# Antibody swaps against Gene 66 protein

An arginine stands on a helix of Gene 66 protein, the target, beside a patch of leucines and near a glycine-rich loop. The binder facing this site is an antibody Fv. Every structure and effect on binding here is computed, not measured.

Target: MSNVWFTSDLHIGHAKVAEDRDWAGPDHDLHLAELWDEQVGKEDVVWILGDISSGGTRAQLDALGWLLNRPGRKRLILGNHDRPHPMYRDAPRLSRLYWNVLDYMSTAARLRVPLDGGGHTNVLLSHFPYVGDHTAEQRFTQWRLRDEGLILLHGHTHSRIIRSTMTNPRQIHVGLDAWHDLVPMDEVREMVNDIEEGL

Starting design: VH: QVQLVQSGAEVKKPGSSVKVSCKASGGSISYSEIHWVRQAPGQGLEWMGEIDPASDQTDYNQRFKGRVTITADESTSTAYMELSSLRSEDTAVYYCAREDPSDFLLPMVIWGQGTLVTVSS VL: DIVMTQTPLSLSVTPGQPASISCRSSQSLVKVLGVQLLHWYLQKPGQSPQLLIYEASNRLSGVPDRFSGSGSGTDFTLKISRVEAEDVGVYYCMQSHQLPPTFGQGTKLEIK

Folding the sequences together gives this model.
Amino acid sequence: MSNVWFTSDLHIGHAKVAEDRDWAGPDHDLHLAELWDEQVGKEDVVWILGDISSGGTRAQLDALGWLLNRPGRKRLILGNHDRPHPMYRDAPRLSRLYWNVLDYMSTAARLRVPLDGGGHTNVLLSHFPYVGDHTAEQRFTQWRLRDEGLILLHGHTHSRIIRSTMTNPRQIHVGLDAWHDLVPMDEVREMVNDIEEGL
Amino acid sequence: QVQLVQSGAEVKKPGSSVKVSCKASGGSISYSEIHWVRQAPGQGLEWMGEIDPASDQTDYNQRFKGRVTITADESTSTAYMELSSLRSEDTAVYYCAREDPSDFLLPMVIWGQGTLVTVSS
Amino acid sequence: DIVMTQTPLSLSVTPGQPASISCRSSQSLVKVLGVQLLHWYLQKPGQSPQLLIYEASNRLSGVPDRFSGSGSGTDFTLKISRVEAEDVGVYYCMQSHQLPPTFGQGTKLEIK
Repeated sequence: MSNVWFTSDLHIGHAKVAEDRDWAGPDHDLHLAELWDEQVGKEDVVWILGDISSGGTRAQLDALGWLLNRPGRKRLILGNHDRPHPMYRDAPRLSRLYWNVLDYMSTAARLRVPLDGGGHTNVLLSHFPYVGDHTAEQRFTQWRLRDEGLILLHGHTHSRIIRSTMTNPRQIHVGLDAWHDLVPMDEVREMVNDIEEGL
Repeated sequence: QVQLVQSGAEVKKPGSSVKVSCKASGGSISYSEIHWVRQAPGQGLEWMGEIDPASDQTDYNQRFKGRVTITADESTSTAYMELSSLRSEDTAVYYCAREDPSDFLLPMVIWGQGTLVTVSS
Repeated sequence: DIVMTQTPLSLSVTPGQPASISCRSSQSLVKVLGVQLLHWYLQKPGQSPQLLIYEASNRLSGVPDRFSGSGSGTDFTLKISRVEAEDVGVYYCMQSHQLPPTFGQGTKLEIK
């Protein structure tokens, strides 16, 4: 049986981000690889909600190489550091390199998550939250999904907070800066059910 | 059509600083890295550092550790390189260069005209 | 730092004759998917450098087809099939495989 995992903001090879992640130790990229390789099976799916690298040419190639060496099927929801994002003029041409490593690539996705009381709910995936940013001002607002009530899994903020009900009660941060680890579907399902119950 | 236009030549004293500007014409500096490369008289090319203007992430050649600062202002489409604690061996032509905005696999394809900085007492 | 070594450092060529410039890196420049981050620039007298060849063998649009690049791993070659007067200048190889990007020492091409 294959498992499903979530993460975001890997920033492979990104020295500034690595310095900010004391929890990852002296070799950030190796630590992330150990976390991944110890948990992810070859038939598992890992949803990466954006920003695999710092965004430069060399950085993206290095991050793709790093991902290629990881087990599992990788599905990327594009962030602002991922050059195939349609915010970039050259996105269609450059996406060919990413497709050699990824099972799926898009700016957004939808998952069906089972509810404890029966049935399912739709959960959206995006790199960007409904509300919030790493900076004081919200950037990339034109690329954000419109909040029409669906639960959203997101990255981008680099927040240490998984849920901020004061900001938006229906968005869940799955990024490394909050979890220090990959996020299993069971944790996502638990939080989705909590949200649907008004928690 | 995209061009990089640099500020004019400068003469500086040892110990001072210089700030060279690099303005993109015909488009934004967002979404591509801006590099700085220098060339001392009669010498080869030396990479100094780079900035990703969208994220303000910088990388510097450790040879210049602590002396170089690279910034960008997206509102004016201008990048800057500041070199402090100048020495006579910093006399060089300073170039800015960028990736092609249409294909980032083409590193340093668009170059400014160069800015001569002369450091003498 | 990756050291880039060019040979020869100077080359004098009769117009119409071929020229060949070698570049050796201290480490392999192969990235994922076989991408080789090795590039060739020409700096004509009094001008900024201009890109000729990217990723070892790809000719930039507008560069004459008498220019070609080849090589793999640590050993790379730029060839000019028939040298013309406008080809005069200094040729540099450059690696963007890892920080810092580094250039070769340059090869000065002159016409006999």

Binder residues carry H: (heavy chain) or L: (light chain), and target residues have no prefix. Numbering is sequential along each chain. Each mutant is built on and compared with the current lead, initially the starting design.

## H:D59→Y + L:V32→Y

Problem: H:D59 grazes R58, and L:V32 rests against L61 and G65. I need a binder at least as good as the current lead. Do two tyrosines clear that bar?

Solution: No, the mutant is predicted to fall far short, with no reliable placement on the target. A ring at L:32 may crowd the helix, though that swap is not tested alone.

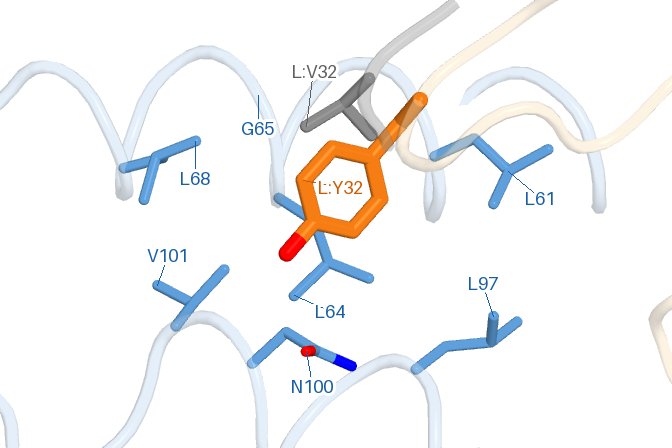
L:V32→Y near L61 and G65, with the old side chain gray, the new one orange and target residues blue. In every panel, a dashed line is a polar contact in that particular model; only those that persist from model to model count as bonds in the text.

## H:D59→Y + L:L99→M

Problem: H:D59 skims R58, while L:L99 packs against it. Should I expect tyrosine and methionine here to leave binding intact, or change it?

Solution: Predicted binding stays intact, and the lead stands. H:Y59 hydrogen-bonds to the G13 backbone, and L:M99 keeps the R58 contact. Since H:Y59 is tolerated here, L:V32→Y probably caused the previous loss.

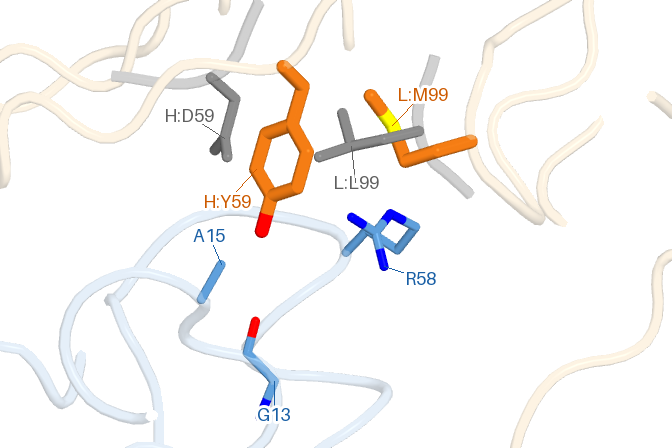
H:D59→Y + L:L99→M with G13, A15 and R58.

## L:L33→H

Problem: L:L33 lies against L97 and N100. True or false: histidine here makes a weaker binder.

Solution: True, predicted binding is much weaker, and no dependable pose emerges. A polar ring probably suits this leucine-rich patch poorly.

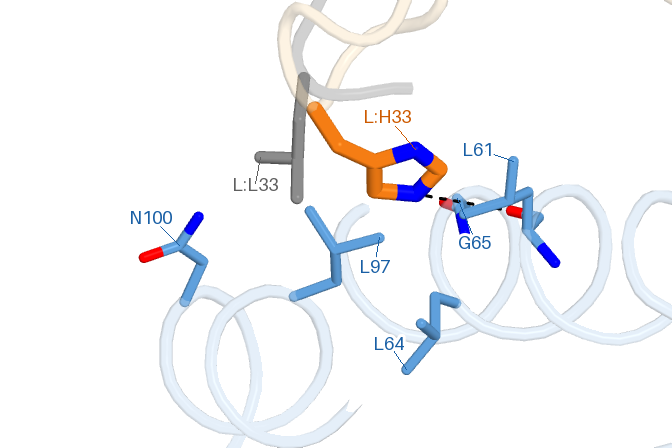
L:L33→H with L64, L97 and N100.

## H:D103→I

Problem: H:D103, in CDR-H3, forms a salt bridge with R93. Does isoleucine hurt or help?

Solution: It hurts predicted binding badly and leaves the pose uncertain. The likely cause is that isoleucine cannot pair with arginine's positive charge.

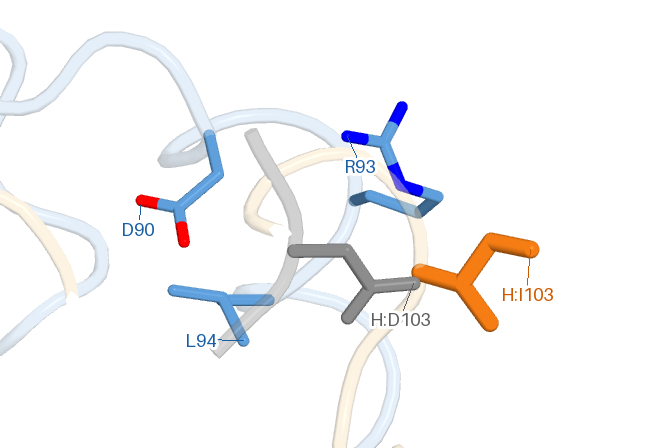
H:D103→I with D90, R93 and L94.

## H:S55→T

Problem: H:S55, in CDR-H2, just brushes H81. Does threonine weaken binding?

Solution: Yes, it is predicted to. The extra methyl group may not fit, but there is no trustworthy pose to confirm this.

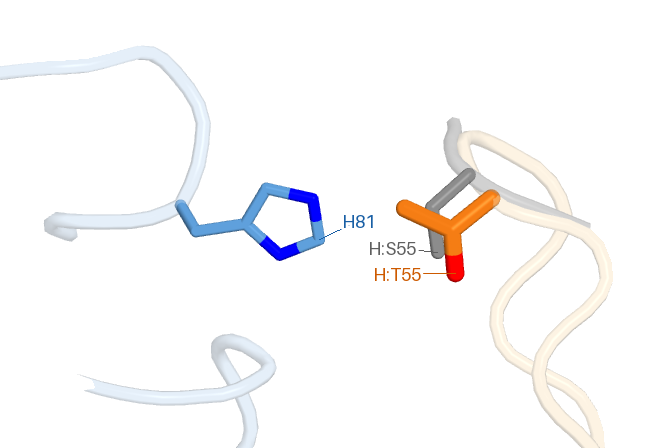
H:S55→T beside H81.

## H:D52→Y

Problem: H:D52, also in CDR-H2, scarcely reaches S54 and H81. How would you characterise binding with tyrosine here?

Solution: Predicted binding improves, and this mutant becomes the current lead. The ring lies across S54, G55 and G56, and the residue hydrogen-bonds to the G55 backbone. Glycines leave backbone exposed, which probably suits a flat ring. H:E33 and H:S55 gain hydrogen bonds too, although H:Q57 loses its bond to H14 and H:F104 its bond to T57.

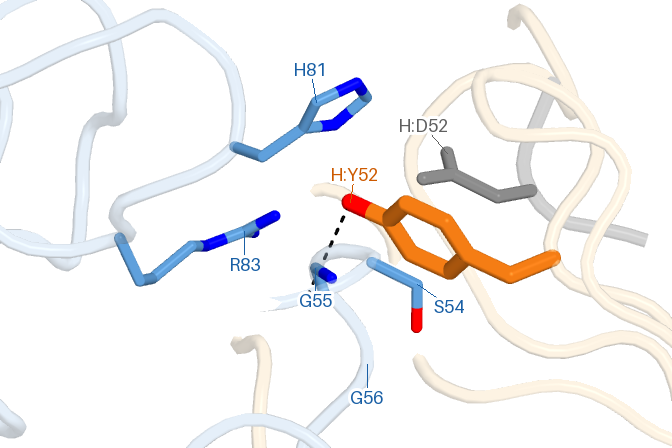
H:D52→Y with S54, G55 and G56.

## H:S55→T + H:Q57→N

Problem: H:S55 now hydrogen-bonds to the S54 backbone and, through its own backbone, to H14. H:Q57 touches both residues and bonds to the A15 backbone. Does a mutant with threonine and asparagine at least match the current lead?

Solution: No, it is predicted to fall short. H:T55 presses on H14 and H81 without serine's hydrogen bonds, and the shorter H:N57 bonds to S54 instead of A15. Either swap could be responsible.

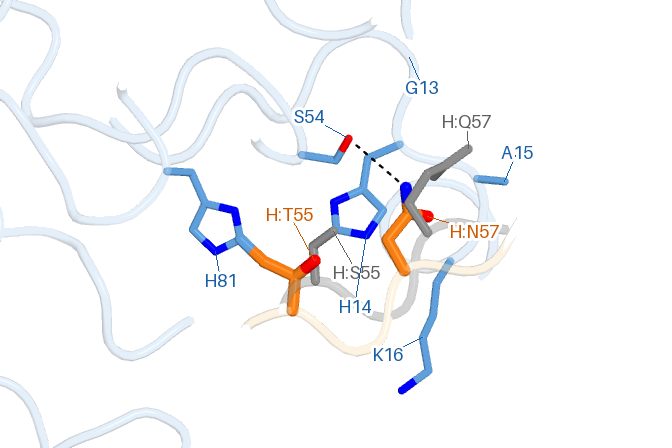
H:S55→T + H:Q57→N with H14, A15, S54 and H81.

## H:Y31→T + H:S55→T

Problem: H:Y31, in CDR-H1, contacts Y88 and F140, and its backbone bonds to R83. H:S55 links H14 and S54. Should I expect threonine at both positions to preserve binding, or change it?

Solution: Expect a change for the worse. H:T31 keeps only Y88, and H:T55 again trades hydrogen bonds for packing. Both losses may contribute.

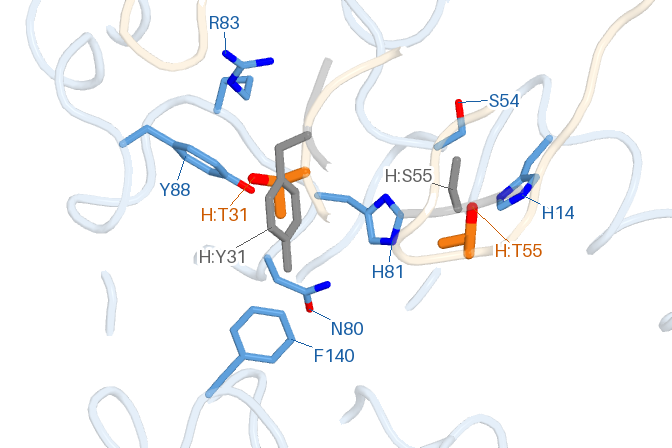
H:Y31→T + H:S55→T with H14, H81, R83, Y88 and F140.

## H:S55→T alongside H:Y52

Problem: H:S55 bonds to H14 and S54 in the current lead. True or false: the threonine swap alone weakens this binder.

Solution: True, it is modelled as weaker. Threonine keeps the S54 bond but loses the one to H14 and meets H81. Its branch may nudge the loop out of position.

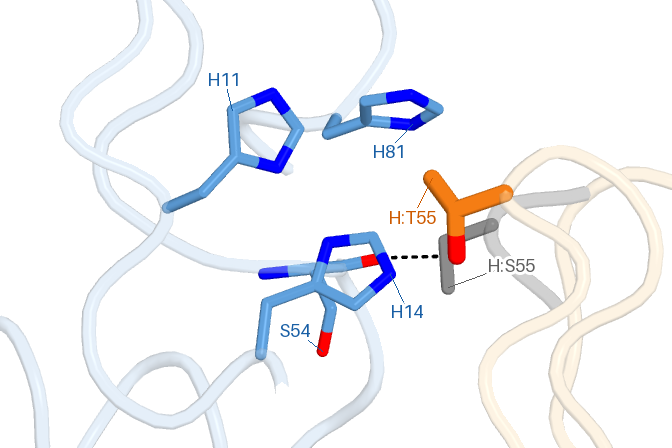
H:S55→T with H14, S54 and H81.

## H:S55→Q

Problem: Glutamine replaces the same serine, next to H14 and S54. Does it hurt or help?

Solution: It hurts predicted binding. H:Q55 bonds to H81 but gives up both of serine's partners, while H:Y31 and H:Y52 also lose hydrogen bonds. Together with threonine, this suggests that the position needs a small side chain.

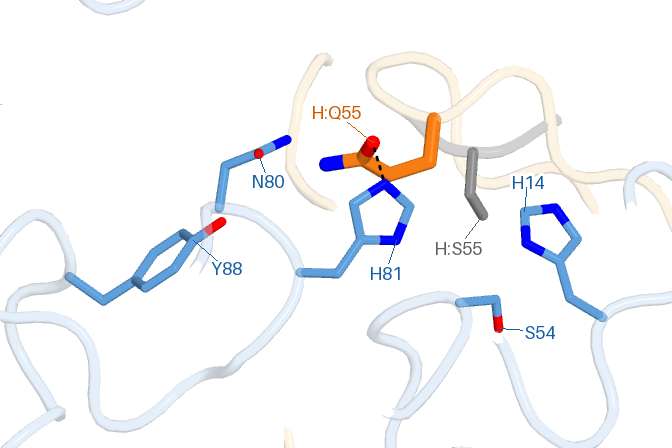
H:S55→Q with H14, S54 and H81.

## L:L37→H

Problem: L:L37, in CDR-L1, leans on L61. Does histidine weaken binding?

Solution: No, computed binding looks unaffected, and the swap is not carried forward. Histidine hardly reaches L61, suggesting that this contact contributes little.

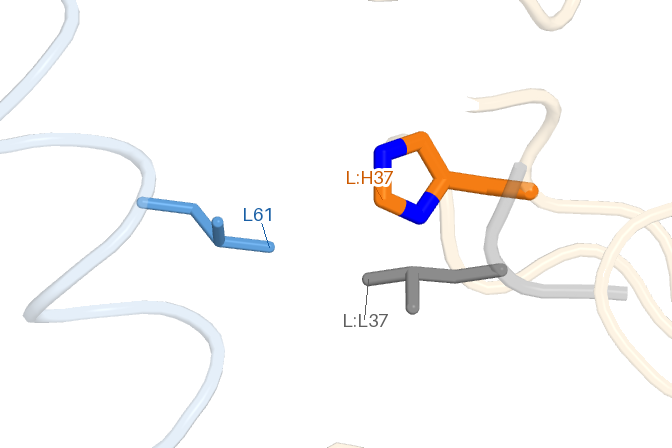
L:L37→H beside L61.

## L:L33→F + L:V35→L

Problem: L:L33 touches L97 and N100, and L:V35 also touches L97. What is the binding outcome with phenylalanine and leucine?

Solution: Predicted binding improves greatly, making this the current lead. L:F33 reaches L64, G65, N100 and V101, while L:L35 stays on L97. Larger nonpolar side chains probably cover the patch between the helices more fully, though neither swap can be credited alone.

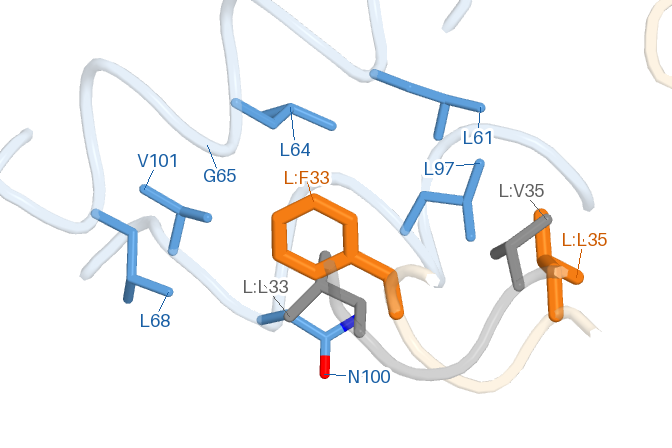
L:L33→F + L:V35→L with L64, G65, L97, N100 and V101.

## L:K31→N

Problem: L:K31 pairs with D62 in the starting design but has no stable contact in the current lead. I need binding at least as good as the lead's. Does asparagine clear that bar?

Solution: Yes, it is predicted to surpass it and becomes the current lead. L:N31 only grazes L61, so its own contacts do not explain the gain. Elsewhere, H:Y52 gains a hydrogen bond to R83 and the H:F104 backbone now bonds to the backbone of D90, hinting at a shift in pose.

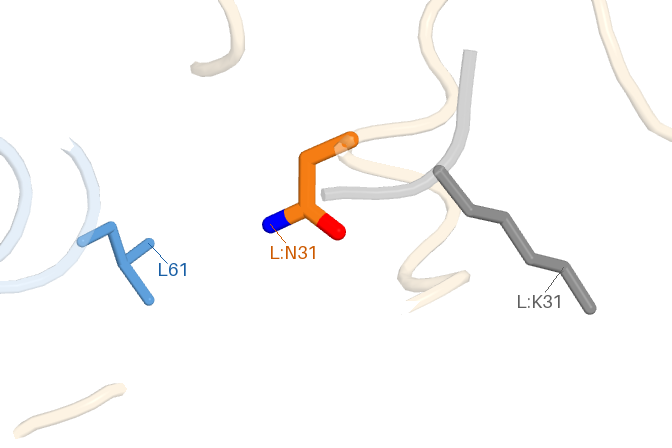
L:K31→N near L61, with the old binder laid onto the new pose.

## H:L105→Q

Problem: H:L105, in CDR-H3, nestles against L61, R93 and L94. Should I expect glutamine to leave binding intact, or change it?

Solution: Expect a large change for the worse. Glutamine keeps only R93, and neighbouring H:F104 loses its hold on D90. A polar amide is probably a poor partner for the target's leucines.

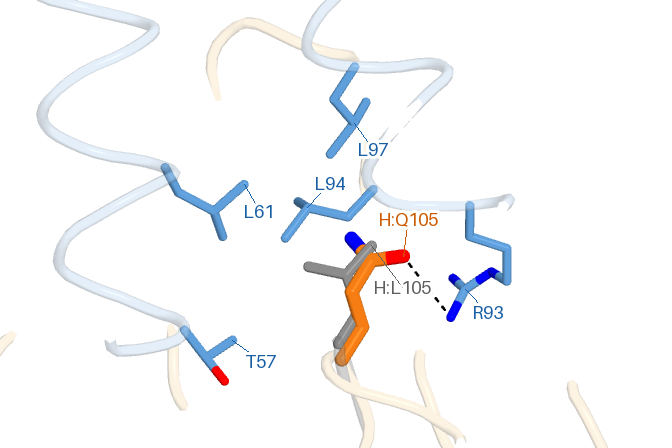
H:L105→Q with L61, R93 and L94.

## H:F104→G

Problem: H:F104 packs against G56, T57, R83 and D90, and its backbone bonds to T57 and D90. True or false: glycine here makes a weaker binder.

Solution: True, predicted binding is far weaker. Of those contacts only the T57 hydrogen bond survives, and H:L105 loses L61. Removing the ring likely leaves a gap and loosens the loop.

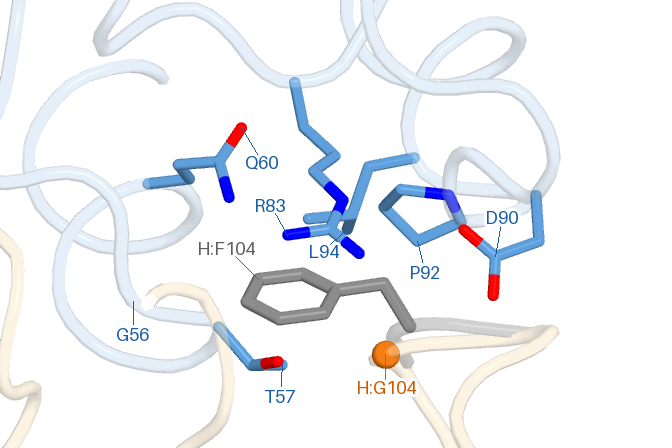
H:F104→G with G56, T57, R83 and D90.

## What this target wants

The best design carries H:D52→Y + L:K31→N + L:L33→F + L:V35→L. It is predicted to bind far better than the start, with a confidently modelled interface.

Final design: VH: QVQLVQSGAEVKKPGSSVKVSCKASGGSISYSEIHWVRQAPGQGLEWMGEIYPASDQTDYNQRFKGRVTITADESTSTAYMELSSLRSEDTAVYYCAREDPSDFLLPMVIWGQGTLVTVSS VL: DIVMTQTPLSLSVTPGQPASISCRSSQSLVNVFGLQLLHWYLQKPGQSPQLLIYEASNRLSGVPDRFSGSGSGTDFTLKISRVEAEDVGVYYCMQSHQLPPTFGQGTKLEIK

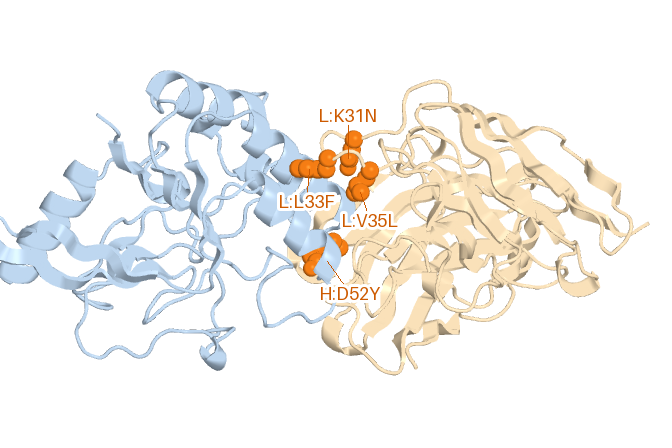
The final complex, with the target pale blue, the binder pale orange and side chains that differ from the start as orange spheres.

In CDR-H3, the predictions favor an acid at H:103 facing R93, an aromatic ring at H:104 against T57 and R83, and a nonpolar side chain at H:105 against L61 and L94. In CDR-H2, they favor tyrosine at H:52 over the glycine-rich loop and a small serine at H:55. In CDR-L1, they prefer phenylalanine at L:33 paired with leucine at L:35 near the leucine patch, and asparagine over lysine at L:31. H:59, L:37 and L:99 appear more forgiving.

The predictions argue against polar side chains at L:33 or H:105, larger ones at H:55, and removing the charge at H:103 or the ring at H:104. A bulky ring at L:32 is probably also best avoided.